# Mutating a nanobody against a Bastillevirus membrane-bound protein

The surface this nanobody covered was a set of strands and their neighboring loops, a mix of hydrophobic, polar and charged side chains. It belonged to a membrane-bound protein from Bastillevirus, and the sequence used may be just one domain.

Target: MNGIADLSKLEGYDELHKSVTVATFRDSSDPIRMEVALFEVVDGEAFVELFSKDEKDGDVVSIVLDEGKVDELIEALQKAKKLKEELYYVY

Starting nanobody: QVQLVETGGGLVQPGGSLRLSCTASGFTSNVSYMTWYRQAPGKQRELVAVIIIDLGIANYTDSVRGRFTISRDNTKNMVYLQMNSLKPEDTAVYYCNVGRRESWGQGTQVTVSS

In silico complex, binder last:
Amino acid sequence: MNGIADLSKLEGYDELHKSVTVATFRDSSDPIRMEVALFEVVDGEAFVELFSKDEKDGDVVSIVLDEGKVDELIEALQKAKKLKEELYYVY
Amino acid sequence: QVQLVETGGGLVQPGGSLRLSCTASGFTSNVSYMTWYRQAPGKQRELVAVIIIDLGIANYTDSVRGRFTISRDNTKNMVYLQMNSLKPEDTAVYYCNVGRRESWGQGTQVTVSS
């Protein structure tokens, strides 16, 4: 059973949202806040959420990823990191 | 900015029905799900129902399953909560939200009492 109370066992579990924020990112002095989270659809499956908020104007983006899209994003990020390090690295 | 307005609450007898509406105004870009929460006097706010828009999935907490239905109007930024077979324990202020931890509206009071 996916999504079984496993989230409730995790540090930082938010009982109100049935979620755990896994990571929070902010670009330098940019007002954009980004998060990767797990959330549980009530009594159901857990999903990965990409969340961003522009703290200046309150604009939000919330994207729920299925399992295949999570893997695709991981691969894309690894590729981007490798290219940056090998081709465009700047000291 | 996202502004949330809940309407449709009221006083009903046990077994009655109400339909709540949630209007999200302002810029809402690419949010994947909307939720209804409720908060009874002296209790913590709890999640009631969620709809994941792009996956076509709706789900509910056990205490309302089979009695409440979350839905949305595809042509409007509106989400509904149809509440049937209401019970006194459903008495609460009901809130909607876009994603999680967004700003909260003032909510709409639902009171189920004979």

All structures and binding effects here were computed estimates that would need confirming by experiment. Residues are numbered sequentially along each chain, not by an antibody scheme. Every mutation was made in the binder, on the best design so far.

Step 1. Carrying N59L/E102M, the modelled complex appeared less stable than the starting one. The mutations put hydrophobic side chains in place of a CDR2 amide and a CDR3 acid. Neither design had a reliable pose, so contacts offered no explanation.

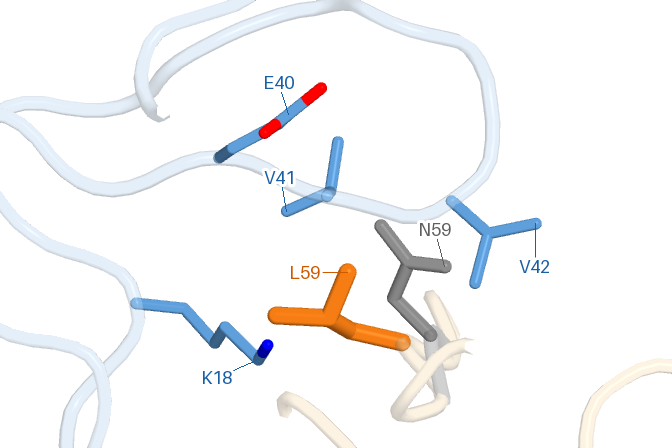
N59L, with the old binder laid onto the new pose: old side chain gray, new one orange, and target residues, including V41 and V42, blue. In every panel, a dashed line is a polar contact in that particular model; the text follows the consensus of the predictions, so the two can differ.

Step 2. Relative to the starting design, N59L/E102F weakened the predicted association. An aromatic ring at binder position 102 likewise left the binding mode unresolved.

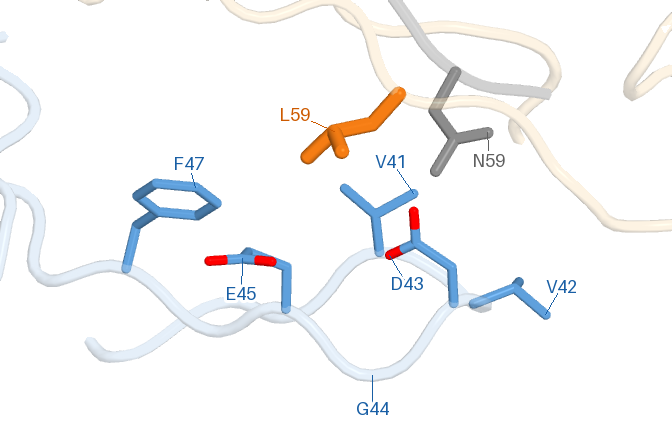
N59L with target V41, V42, D43 and F47.

Step 3. With R101L/E102S, the binder was predicted to bind less tightly. Removing these adjacent, opposite charges from CDR3 produced no dependable pose to interpret.

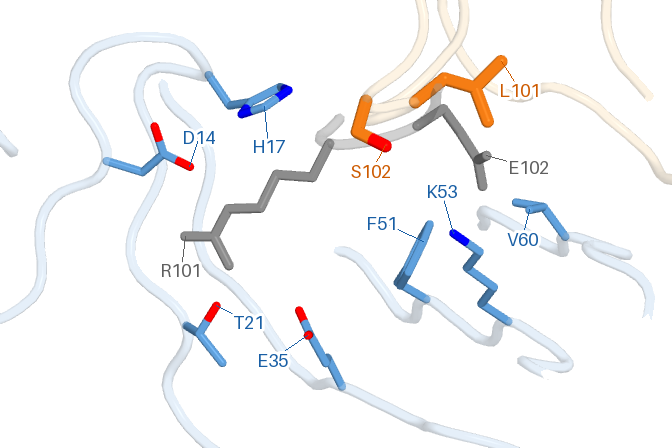
R101L/E102S with target H17, E35, F51 and K53.

Step 4. In the presence of Y33T/I52F, computed binding appeared diminished. The binder lost a ring in CDR1 and gained one in CDR2, and its placement remained uncertain.

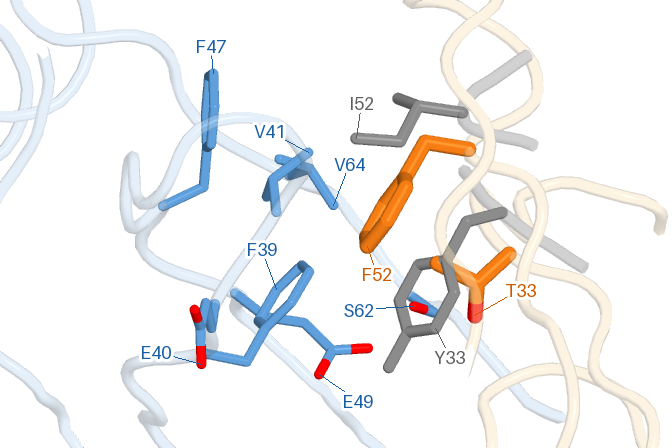
Y33T/I52F with target F39, V41, F47 and V64.

Step 5. Carrying T28I/V50G, the modelled complex appeared more stable, and this became the best design so far. A credible pose emerged, although I28 in CDR1 made no lasting contact and G50 in CDR2 only grazed target V41 and V42. Dropping the valine side chain may have made room for them, but neither mutation was tested alone.

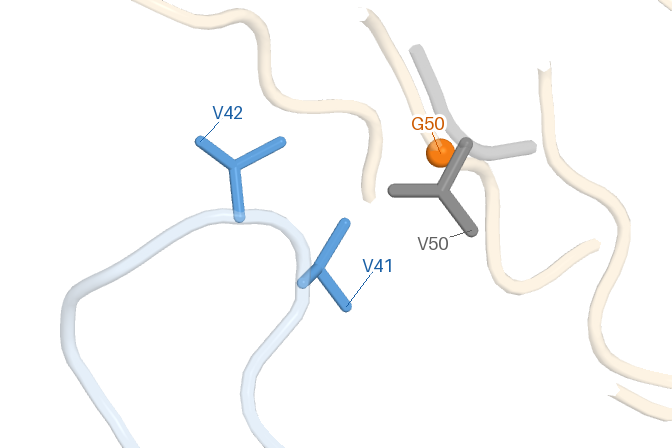
V50G with target V41 and V42.

Step 6. Relative to the best design so far, R100E/R101Y weakened the predicted association. Both CDR3 arginines had formed salt bridges, R100 with target E49 and R101 with target E35 and E49. The mutant had no reliable pose, plausibly because it removed positive charge and brought an acid to an already acidic patch.

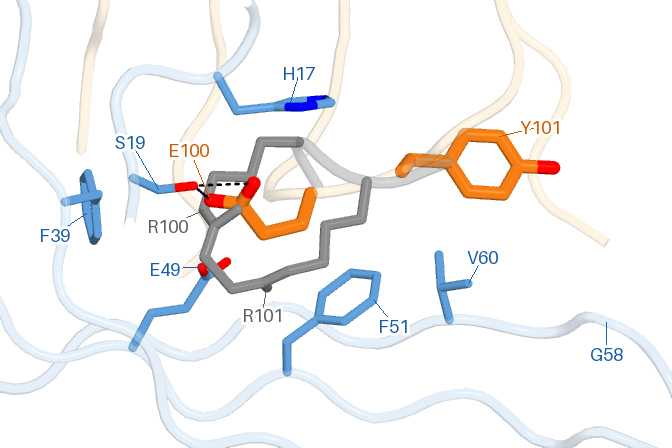
R100E/R101Y with target H17, S19, E49 and F51.

Step 7. With G50D/N59D, the binder was expected to bind less tightly. Its N59 had hydrogen-bonded to the backbone of target V41 and D43, and to the D43 side chain. The pose became uncertain: aspartate lacks the amide's donor group and might repel D43, while another at position 50 could crowd the target's valines.

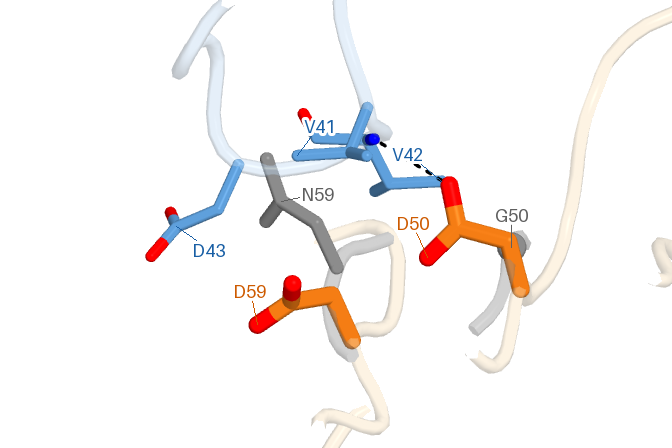
G50D/N59D with target V41, V42 and D43.

Step 8. In the presence of S29G/I52L, predicted binding appeared diminished. L52 nestled against target F39, V41, F47 and V64 just as isoleucine had, and G29 brushed target V61 where serine had made no stable contact. Elsewhere, binder V31 left target S62 and binder N59 lost its bond to the target's D43 backbone, hinting at a subtly poorer fit.

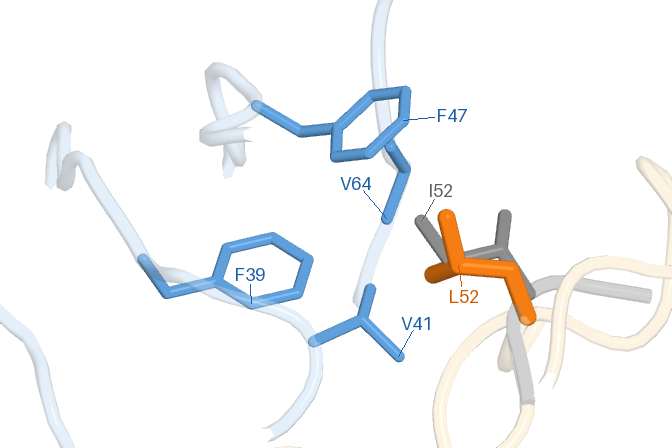
I52L with target F39, V41, F47 and V64.

Step 9. Carrying V31I/S32D, the modelled complex appeared more stable, and both CDR1 mutations were kept. Position 31 shifted from target S62 to V60. D32 retained serine's backbone pairing with target S62 and packing against V64, and added a hydrogen bond to the V64 backbone. Binder F27 and N30 also gained bonds to the target's main chain, suggesting that CDR1 lay more snugly along this strand.

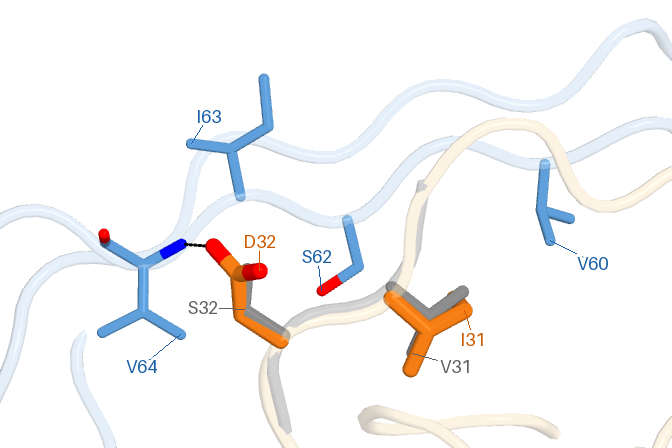
V31I/S32D with target V60, S62, I63 and V64.

Step 10. Relative to the best design so far, S29L/I52F greatly weakened the predicted association. Binder S29 had paired with the backbone of target V60, and I52 had occupied the hydrophobic patch around target F47. No trustworthy pose remained. Phenylalanine may have been too bulky here, as in step 4, though it never came alone.

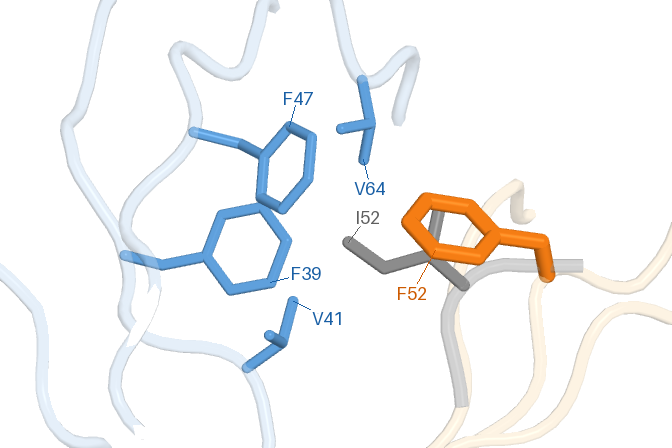
I52F with target F39, V41, F47 and V64.

Step 11. With M34H/R101N, the binder was predicted to bind more tightly, and the pair was carried forward. Position 34 in CDR1 made no persistent contact either way. R101 had by then only rested against target F51; N101 kept that contact and hydrogen-bonded to target K53 and, through its backbone, H17. A neutral amide probably suited the nearby lysine better. CDR1 also shifted, giving up backbone bonds to target V60 while Y33 gained one to target S62.

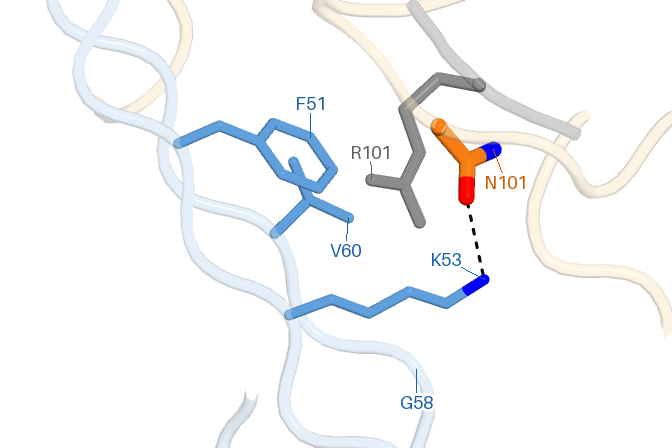
R101N with target F51, K53, G58 and V60.

Step 12. In the presence of N30S/D54N, computed binding appeared enhanced, giving a new best design so far. S30 preserved the backbone pairing with target S62 and added a hydrogen bond to the V60 backbone. In CDR2, N54 bonded to the backbone of target V64, where aspartate had found no steady partner. Both new side chains could donate to main-chain carbonyls, so either may have helped.

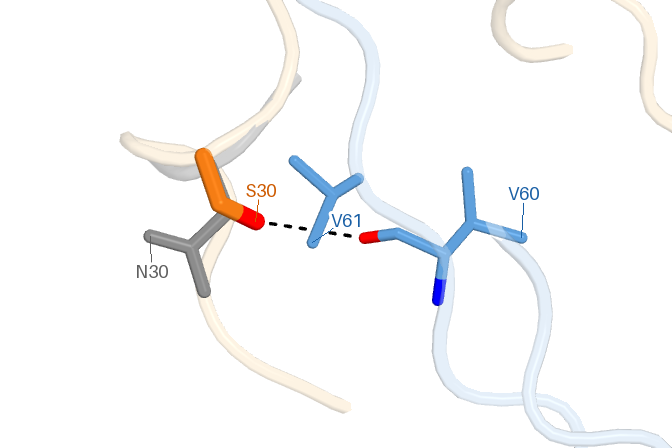
N30S with target V60 and V61.

Step 13. Carrying N59F/N101S, the modelled complex appeared far less stable. F59 leaned on target V41 and V42 but could not reproduce asparagine's hydrogen bonds to V41 and D43. The shorter S101 lost the bond to target K53 and scarcely reached H17 and F51. Losing both polar anchors likely explained the large drop.

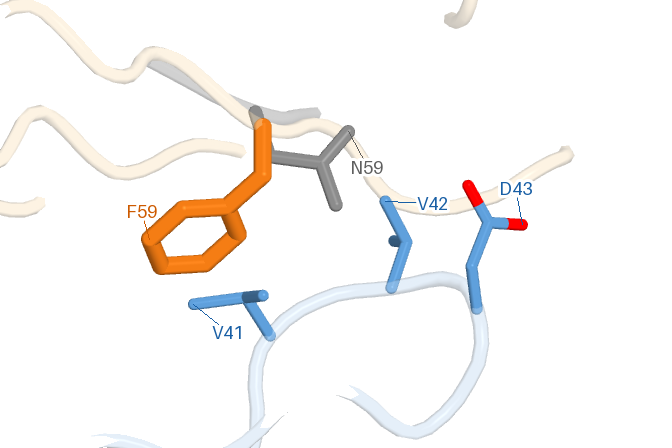
N59F with target V41, V42 and D43.

Step 14. Relative to the best design so far, Y33L/I53S weakened the predicted association. L33 kept tyrosine's contact with target F39 and backbone bond to S62 but no longer reached V41, and binder S30 lost its bond to target V60. Position 53 in CDR2 had no regular partner before or after, making the lost ring the likelier cause.

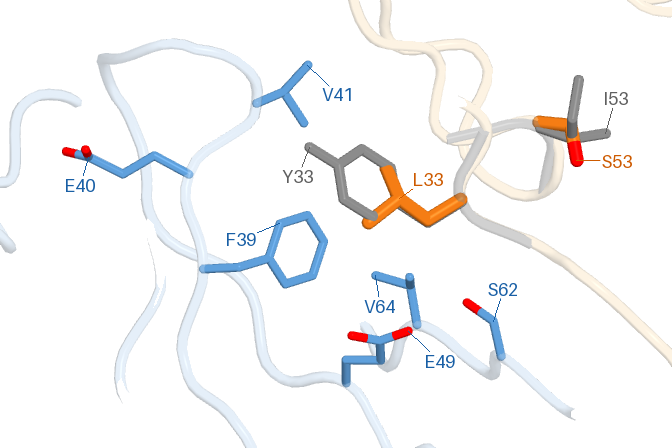
Y33L/I53S with target F39, V41 and S62.

Step 15. With S30Y/Y33I, the binder was expected to bind far less tightly. Y30 traded serine's hydrogen bond to target V60 for packing against I63. I33 touched target F39, E49 and V64 but gave up V41 and the backbone bond to S62. New contacts from binder F27 apparently could not compensate.

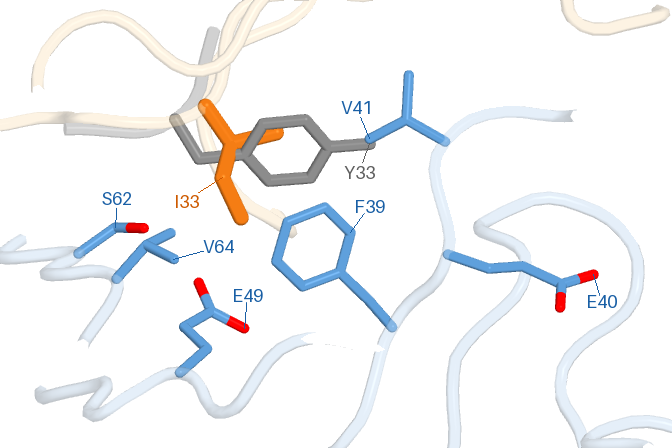
Y33I with target F39, V41, E49 and V64.

Step 16. In the presence of I53S/E102D, predicted binding appeared essentially unaffected, and the pair was not kept. D102 retained the salt bridges to target R33 and K53 while avoiding glutamate's close approach to target E55. S53 again made no steady contact. Lost CDR1 contacts may have offset any relief from repulsion.

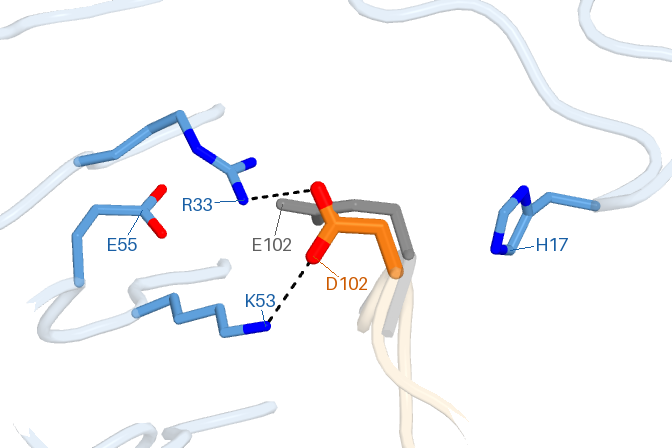
E102D with target R33, K53 and E55.

Step 17. Carrying G26A/D32E, the modelled complex appeared less stable. In CDR1, A26 lost glycine's faint touch on target D59. E32 kept the hydrogen bonds to target S62 and V64 but stopped packing against V64. The longer acid may have fitted less well, or the loop may have needed glycine's flexibility.

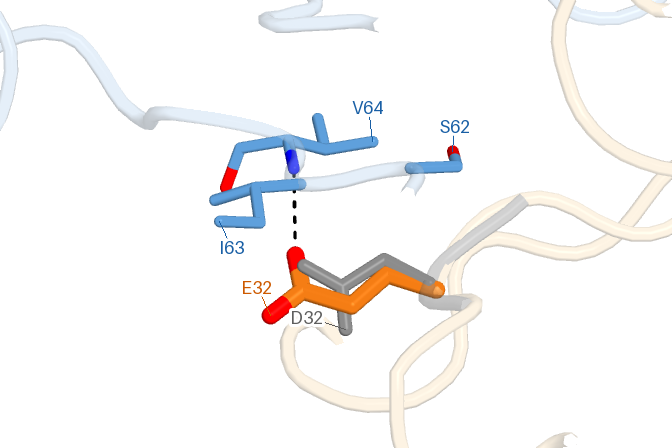
D32E with target S62, I63 and V64.

The best design overall came from step 12 and carried T28I/N30S/V31I/S32D/M34H/V50G/D54N/R101N. It was predicted to bind far better than the start, with a confidently modelled interface.

Final nanobody: QVQLVETGGGLVQPGGSLRLSCTASGFISSIDYHTWYRQAPGKQRELVAGIIINLGIANYTDSVRGRFTISRDNTKNMVYLQMNSLKPEDTAVYYCNVGRNESWGQGTQVTVSS

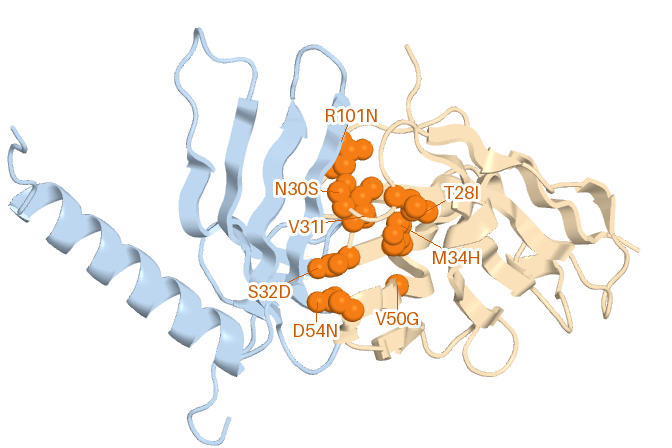
The whole final complex, with the target pale blue, the binder pale orange and side chains that differ from the start as orange spheres.

Since mutations came in pairs, preferences at single positions remained inferences. The predictions favored a CDR1 that hydrogen-bonded along the target's V60 to V64 strand, with a small polar S30 and a short acidic D32, supported by the N54 amide in CDR2. The target's hydrophobic patch of F39, V41, F47 and V64 suited an aromatic binder Y33 and a branched I52, with binder L55 and I57 against F47. Nearby, the favored designs had glycine at binder position 50 and an amide at 59 for the target's V41 to D43 loop.

In CDR3, the predictions favored a positive R100, which in the final model paired with target D14 and E35, a neutral polar N101, and either acid at 102 facing target R33 and K53. Framework residues Y37, R45 and W104 covered target L16. The changes to avoid, going by the computed outcomes, were acids at binder positions 50, 59 or 100, hydrophobic replacements for N59, rings at 30 or 52, and smaller side chains in place of Y33 or N101.